Engineer: The target is a DUF1737 domain-containing protein from Pseudomonadota.

Target sequence: MKLYRLLTGPDDAAFCARVEGLLNRGWQLHGSPSITNVDGRGYVAQAIVMEKAGPYPGFQPSSEIEPD

Starting minibinder: MSLKEREIVELVITTLSRELKKAKNLYLADTMMTVLPEIRRLLEENPTADLALEIMDSFADHMADEPEFQRAHKAATDEIRRIAQ

This is the structural model for those sequences.
């Protein structure tokens, strides 16, 4: 099965580091990032996915999920 | 894709689109609205109840402070499980 997570946050280095860490733990980018401008500050969304064996075990934080 | 699988896809997209338009946190909701076309593509390629439930849970986690979203999440996940029986 696929797991899907939408990462959201300010457009800053911390968000980039969060995405990088999840990629290095086996998540893959899904689609292009989306950006919304709020009072001159970017707010970003980036989807990530991971393939895992089923069944769906219930929601877990993305940082706690390991690849098969 | 089967008729049941199509029902699940449309239920997810319709629920998310409707509830995000009503959300009080407009910045988060507007950002999340922009990804719905990609979610539709993902679900159409992988039309399983498990992925649909996981997507609904992920969005509900972002919207923890939105009681109407939480009610819609419960209704949609209950219906996804019923369709998949």
């Amino acid at each position: 099965m696929k797991l899907y997570r939408l990462l959201t946050g300010p457009d800053d280095a911390a968000f980039c580091a969060r995405v990088e860490g999840l990629l290095n733990r086996g998540w893959q980018l899904h689609g292009s990032p989306s950006i919304t401008n709020v009072d001159g500050r970017g707010y970003v969304a980036q989807a990530i996915v991971m393939e895992k064996a089923g069944p769906y075990p219930g929601f877990q934080p993305s940082s706690e999920i390991e690849p098969d | 894709m089967s008729l049941k699988e199509r029902e699940i896809v449309e239920l997810v997209i319709t629920t998310l689109s409707r509830e995000l338009k009503k959300a009080k946190n407009l910045y988060l909701a507007d950002t999340m609205m922009t990804v719905l076309p990609e979610i539709r593509r993902l679900l159409e390629e992988n039309p399983t109840a498990d992925l649909a439930l996981e997507i609904m849970d992920s969005f509900a986690d972002h919207m923890a402070d939105e009681p109407e979203f939480q009610r819609a999440h419960k209704a949609a996940t209950d219906e996804i499980r019923r369709i998949a029986q």

All structures and binding effects here are computed predictions, not measurements.

Does p.Thr31Tyr with p.Asp61Val strengthen the binder's hold on the target?

Analyst: No, predicted binding gets weaker. In the starting binder, Thr31 on helix 2 hydrogen-bonds to target Thr36 and packs against target Ala45, while Asp61 on helix 3 rests on target Phe59. The mutant cannot be placed reliably. Tyrosine may be too bulky against the target's strands, but either change could be responsible.

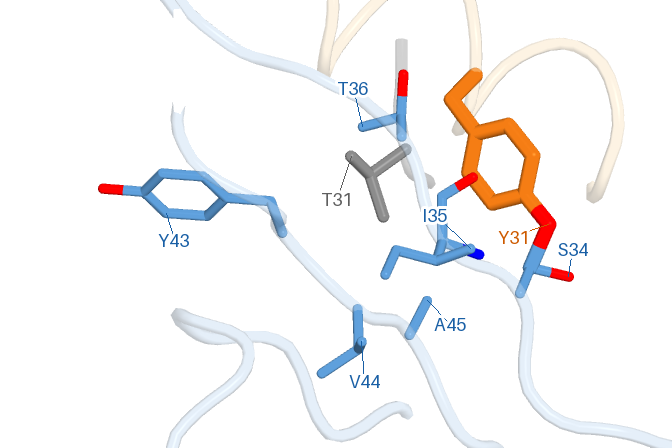
The p.Thr31Tyr change near target Thr36, Tyr43 and Ala45, with the old side chain gray, the new one orange and target residues blue. Dashes in these pictures mark polar contacts in a single prediction; the discussion ignores those that don't recur across predictions.

Engineer: Evaluate the effect of p.Ile55Glu on affinity.

Analyst: Predicted affinity decreases. Binder Ile55, on helix 3, lies against target Tyr4, and with glutamate there is no dependable model of the complex. The likely cost is putting a charge where a hydrophobic side chain covers an aromatic ring.

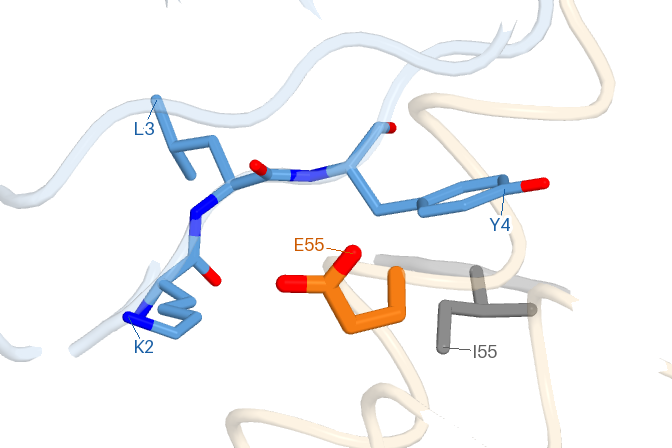
The p.Ile55Glu mutant laid onto the earlier design's pose, beside target Lys2, Leu3 and Tyr4.

Engineer: Is the p.Asp30Arg mutant a weaker or stronger partner?

Analyst: Stronger, the prediction suggests, and it becomes the working design. Binder Asp30 on helix 2 has no steady target contact, and arginine only grazes target Thr36. Elsewhere, binder Ser58 and Phe59 gain packing against target Tyr4, and Ser58 gains a hydrogen bond to the backbone of target Leu6. The benefit may therefore be indirect.

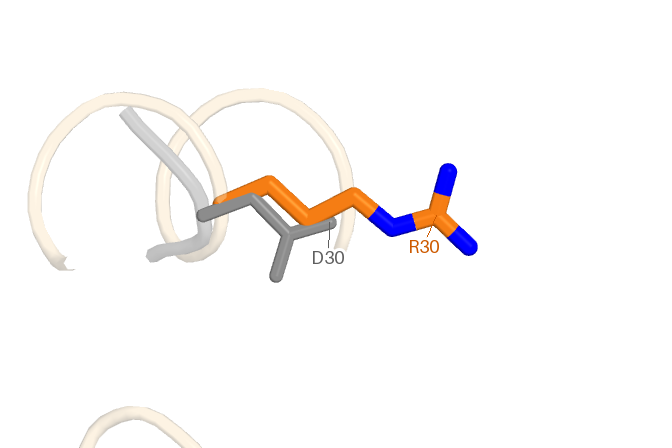
The p.Asp30Arg change, with no target residue close enough to draw.

Engineer: Up, down or flat: how does p.Leu42Asp with p.Asp61Val affect binding?

Analyst: Down, as modelled. Binder Leu42 on helix 2 sits against target Lys2, Tyr4 and His30, and binder Asp61 meets target Phe59. The mutant's placement is uncertain. Aspartate probably replaces leucine's nonpolar packing poorly, though its effect cannot be separated from the valine's.

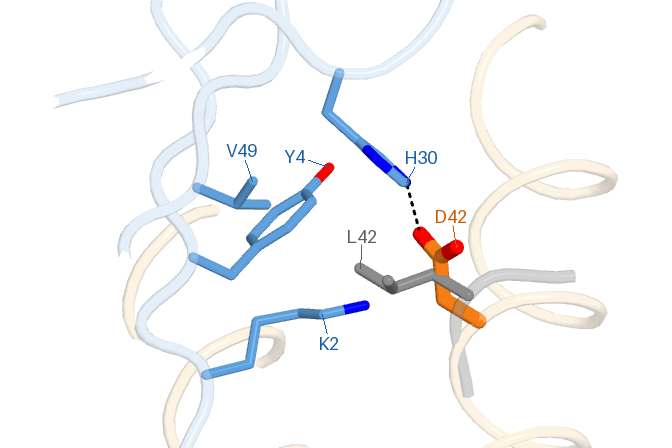
The p.Leu42Asp change among target Lys2, Tyr4, His30 and Val49.

Engineer: Does p.Tyr27Lys with p.Ser58Ile leave affinity intact?

Analyst: No, predicted affinity drops. Binder Tyr27 on helix 2 touches target Val38 and hydrogen-bonds to target Asp39, while binder Ser58 on helix 3 bonds to the backbone of target Leu6. No trustworthy arrangement emerges for the mutant. Both changes remove a hydroxyl, and either loss might matter.

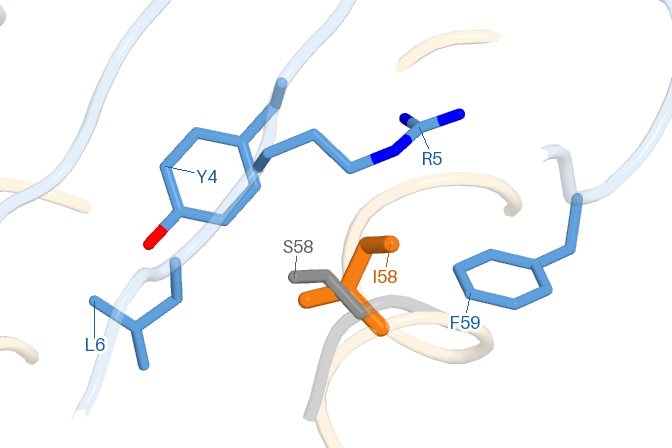
The p.Ser58Ile change beside target Tyr4, Arg5 and Leu6.

Engineer: I need a binder at least as good as the working design. Does p.Leu42Ser clear that bar?

Analyst: No, it is predicted to fall far short. Leucine's packing against target Lys2, Tyr4 and His30 gives way to an uncertain complex. This change stands alone, so binder position 42 matters in itself. Serine is presumably too small and polar to cover that patch.

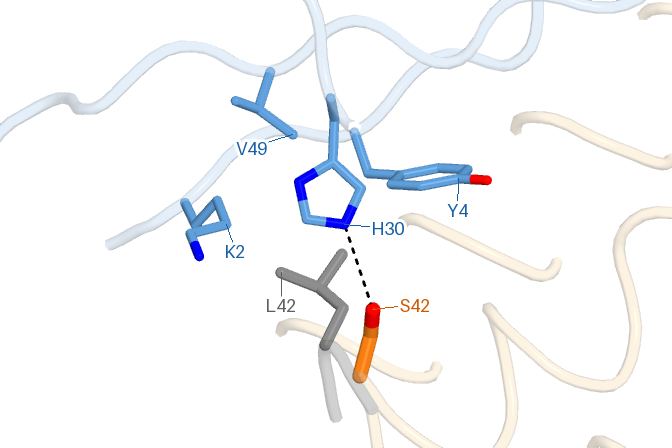
The p.Leu42Ser change facing target Lys2, Tyr4 and His30.

Engineer: Does p.Tyr27Thr with p.Thr31Val strengthen the binder's hold?

Analyst: Yes, it strengthens predicted binding, and both changes join Arg30 in the working design. Binder position 27 loses its hydrogen bond to target Asp39, keeps target Val38 and adds target Tyr43. Position 31 gives up its bond to target Thr36, retains target Tyr43, Val44 and Ala45, and adds target Ser34. Valine resembles threonine with a methyl replacing the hydroxyl, which may suit this largely nonpolar patch, but the credit belongs to the pair.

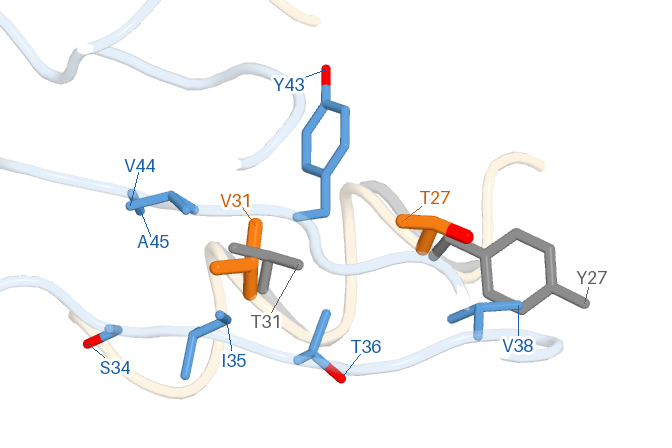
The p.Tyr27Thr and p.Thr31Val changes with target Ser34, Thr36, Val38, Tyr43 and Ala45.

Engineer: What is the effect of p.Ile39Met with p.Leu51Gln on affinity?

Analyst: Computed affinity decreases sharply. Binder Ile39 on helix 2 contacts target Tyr4, and binder Leu51 on helix 3 contacts target Lys2. The mutant has no well-defined position on the target. Methionine's flexibility or glutamine's polarity could undermine this packing.

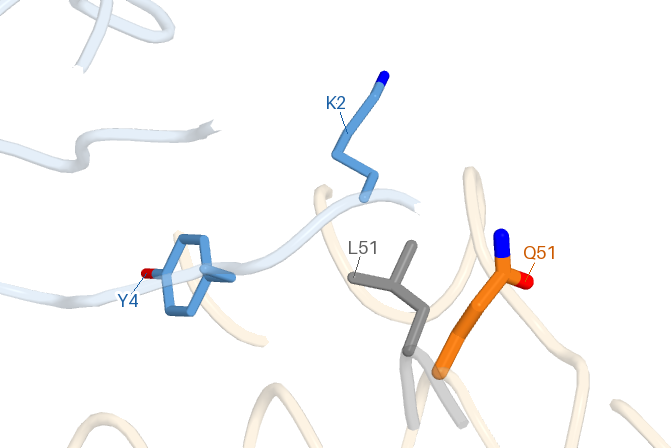
The p.Leu51Gln change next to target Lys2 and Tyr4.

Engineer: Does p.Asp57Val make a weaker or stronger partner?

Analyst: Apparently neither, by prediction, so the working design keeps Asp57. On helix 3, valine still meets target Phe59 but loses aspartate's hydrogen bond to target Tyr56. Binder Glu54 picks up a bond to that tyrosine, perhaps compensating, while binder Leu53 and Asp61 lose touch with target Tyr56 and Phe59, respectively.

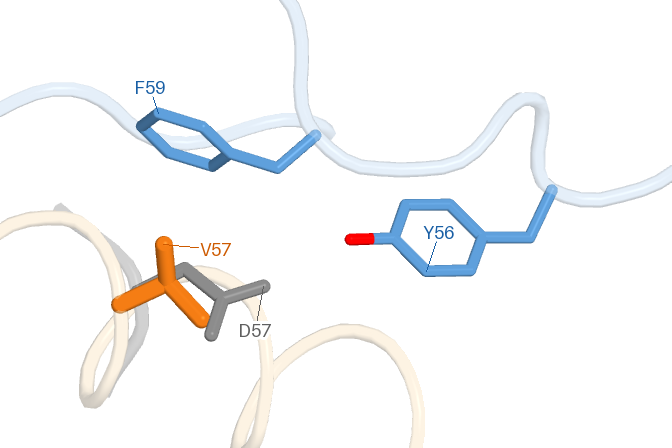
The p.Asp57Val change beside target Tyr56 and Phe59.

Engineer: Is binding up, down or flat with p.Asp50Tyr and p.Ile55Trp?

Analyst: Far down, in the prediction. On binder helix 3, Asp50 lies against target Met1 and Tyr56, and Ile55 against target Tyr4. Two large aromatic replacements may crowd the interface, although the modelled complex is too uncertain to show that.

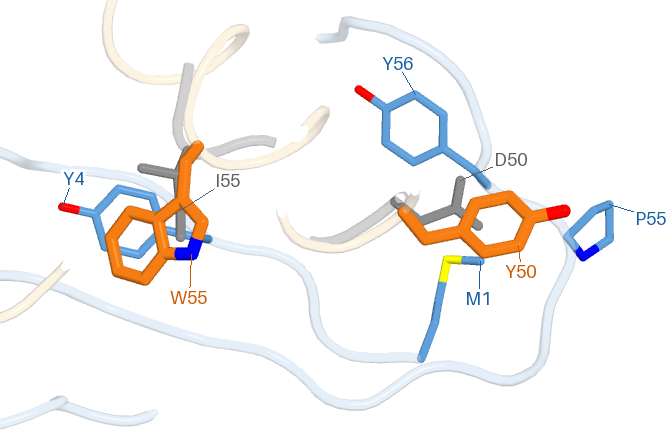
The p.Asp50Tyr and p.Ile55Trp changes near target Met1, Tyr4 and Tyr56.

Engineer: Does affinity stay intact with p.Leu42Pro and p.Leu53Phe?

Analyst: No, expected affinity drops steeply. Binder Leu42 covers target Lys2, Tyr4 and His30, and binder Leu53 on helix 3 touches target Tyr56. The mutant finds no reliable fit. Proline could distort helix 2 as well as remove leucine's packing, but phenylalanine may contribute too.

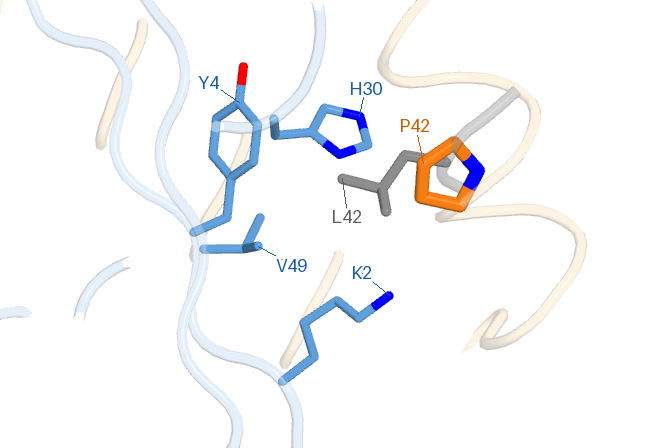
The p.Leu42Pro change near target Lys2, Tyr4 and His30.

Engineer: Is p.Leu28Ala with p.Leu51Asp at least as good as the working design?

Analyst: No, its predicted binding falls far short. Binder Leu28 on helix 2 rests against target Thr8, and binder Leu51 against target Lys2; the mutant's contacts cannot be assigned. An acid near lysine might look attractive, but lysine also has a hydrocarbon stem that leucine may suit better. The shortening at position 28 could equally explain the loss.

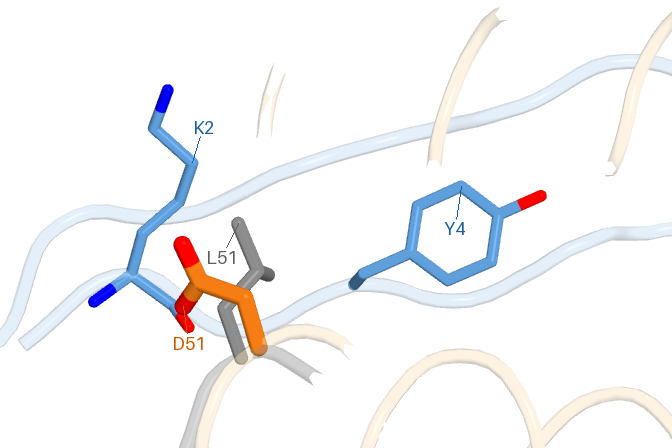
The p.Leu51Asp change beside target Lys2 and Tyr4.

Engineer: Does p.Glu38His tighten the binder's grip?

Analyst: No, modelled binding gets weaker. Binder Glu38 on helix 2 only brushes target His30, Gly31 and Ser32, and histidine brushes His30 alone. Such marginal contacts do not explain the result.

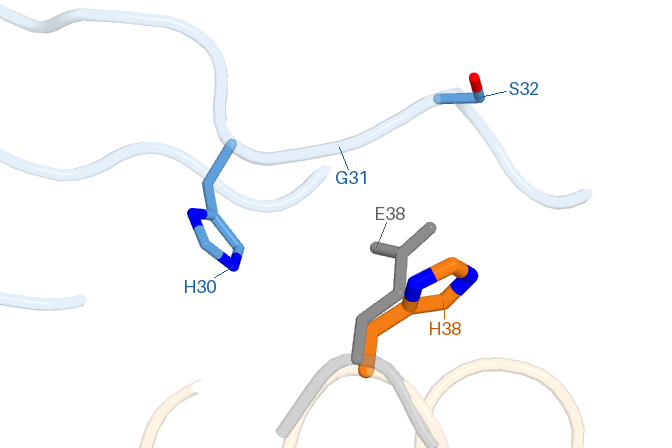
The p.Glu38His change with target His30, Gly31 and Ser32.

Engineer: Evaluate what p.Ser58Tyr does to affinity.

Analyst: Predicted affinity decreases greatly. Binder Ser58 nestles against target Tyr4 and Arg5 and hydrogen-bonds to the backbone of target Leu6. With tyrosine, no convincing complex emerges. There is probably little room so near the target's backbone, which also fits the earlier mutant carrying isoleucine here.

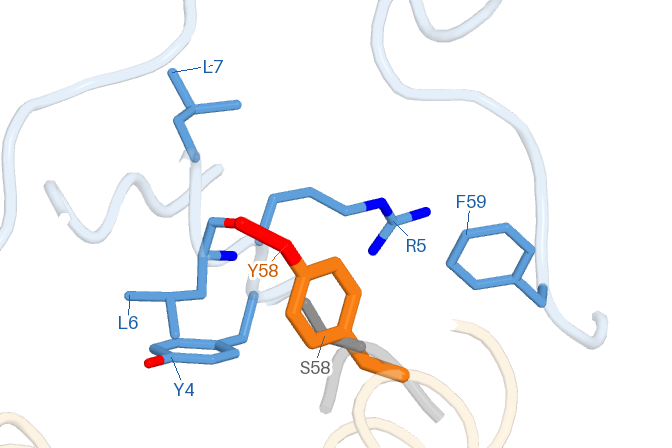
The p.Ser58Tyr change alongside target Tyr4, Arg5, Leu6 and Phe59.

Engineer: Is the mutant with p.Glu54Trp and p.Ile55Trp a weaker or stronger partner?

Analyst: Much weaker, it appears from the model. Binder Glu54 on helix 3 forms a salt bridge with target Arg5, bonds to the backbone of target Tyr4 and touches target Met1, Leu3 and Tyr56. Binder Ile55 also meets Tyr4. The mutant's pose is unresolved, and adjacent tryptophans may simply be too large.

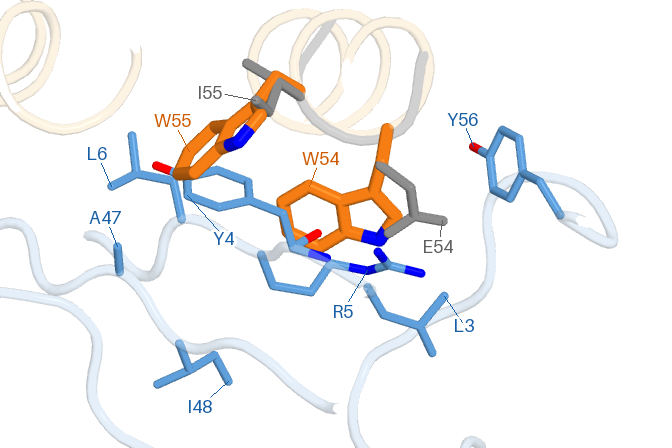
The p.Glu54Trp and p.Ile55Trp mutant laid onto the earlier design's pose, near target Leu3, Tyr4, Arg5 and Tyr56.

Engineer: Up, down or flat: how does p.Glu54Ser affect binding?

Analyst: Up, by a large predicted margin, and Ser54 enters the working design. Serine keeps the bond to the backbone of target Tyr4 and the contact with target Tyr56, and replaces the salt bridge to target Arg5 with a hydrogen bond. Binder Arg30 also gains a bond to the backbone of target Asn37, and binder Asp57 gains packing against target Tyr56. A shorter polar side chain may let the helix sit more comfortably.

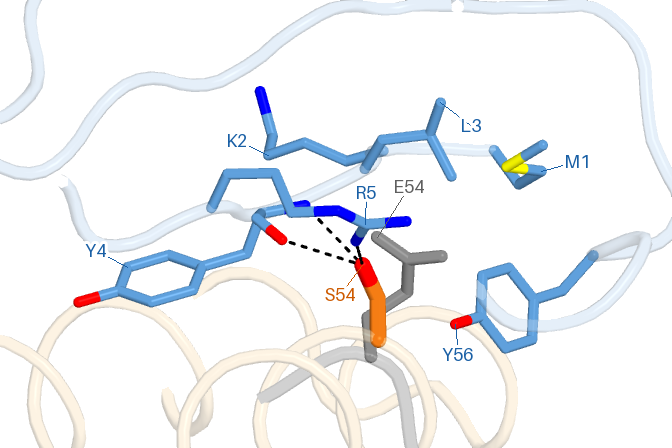
The p.Glu54Ser change among target Leu3, Tyr4, Arg5 and Tyr56.

Engineer: Does p.Ser54Val leave affinity intact?

Analyst: No, computed affinity drops heavily. Valine packs against target Leu3, Tyr4 and Tyr56, but serine's hydrogen bonds disappear. Binder Ser58 gains contact with target Tyr4, while binder Leu28 and Asn46 lose target Tyr43 and Lys2, respectively. Nonpolar packing seems a poor substitute for the hydroxyl here.

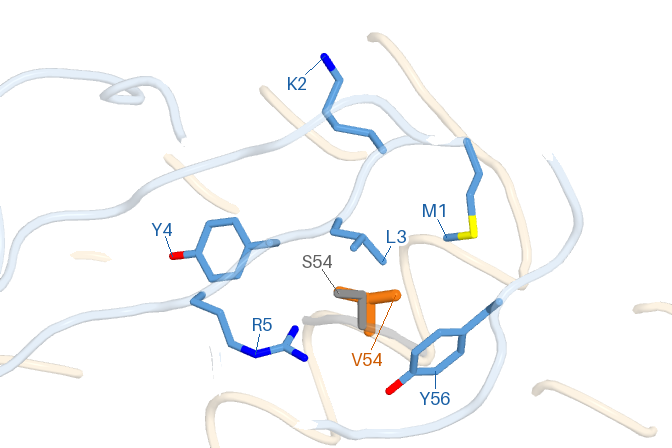
The p.Ser54Val change among target Leu3, Tyr4, Arg5 and Tyr56.

Engineer: Does p.Val35Ala clear the bar set by the working design?

Analyst: Yes, it roughly matches it in predicted binding, though it is not carried forward. Both side chains reach target Leu6 from helix 2, so valine's extra bulk appears dispensable.

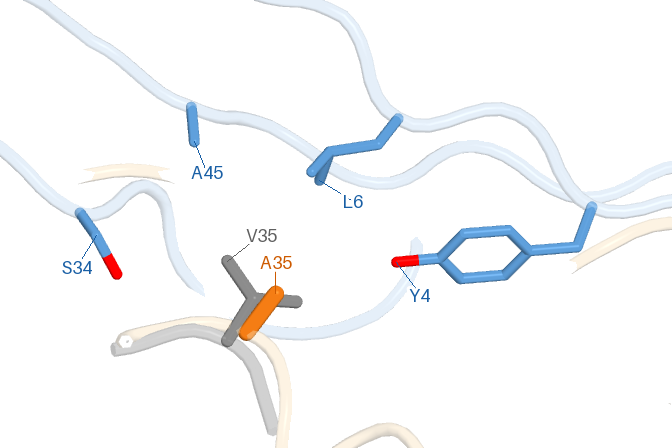
The p.Val35Ala change near target Tyr4, Leu6 and Ser34.

Engineer: Does p.Thr27Leu strengthen the hold on the target?

Analyst: No, predicted binding stays roughly where it is, and Thr27 remains. Leucine meets target Val38 and Tyr43 as threonine does, suggesting a tolerant position. Binder Leu28, Val31 and Asn46 lose contact with target Tyr43, Ser34 and Lys2, respectively, at no evident net cost.

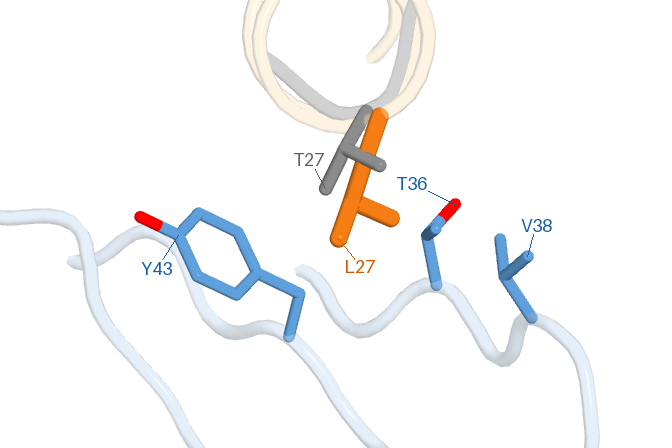
The p.Thr27Leu change beside target Thr36, Val38 and Tyr43.

Engineer: Which design comes out best overall?

Analyst: The one carrying p.Tyr27Thr, p.Asp30Arg, p.Thr31Val and p.Glu54Ser. Its interface is modelled with confidence, and its predicted binding is far better than the starting binder's.

Final sequence: MSLKEREIVELVITTLSRELKKAKNLTLARVMMTVLPEIRRLLEENPTADLALSIMDSFADHMADEPEFQRAHKAATDEIRRIAQ

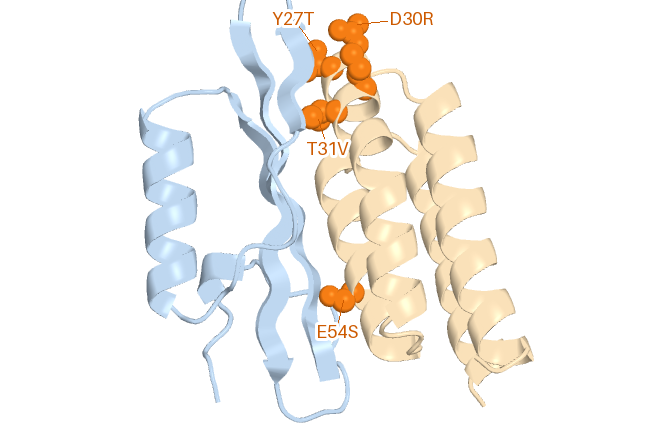
The whole final complex, with the target pale blue, the binder pale orange and side chains that differ from the start as orange spheres.

Engineer: What does this target want from a binder?

Analyst: The predictions favor two helices that combine hydrophobic packing with hydrogen bonds to the target's backbone. On helix 3, they favor small polar side chains at binder positions 54 and 58, where serines reach the backbone of target Tyr4 and Leu6. Binder His62 extends this bonding to target Leu6 and Thr8, though no mutant tests it.

They also favor keeping binder Leu42 and Ile55 as aliphatic cover around target Tyr4. Binder Leu28, Ile39 and Leu51 look worth keeping too, on the weaker evidence of paired changes. On helix 2, the preferred combination is Arg30, which bonds to target Thr36 and Asn37, with the compact Thr27 and Val31 against target Tyr43. There is some freedom in the binder, since leucine at 27, alanine at 35 and valine at 57 are each tolerated.

The predictions argue against serine at binder position 42, glutamate at 55, valine at 54, tyrosine at 58 and histidine at 38. Paired changes also advise caution with large aromatics at 31, 50, 53, 54 and 55, polar residues at 51, and aspartate or proline at 42.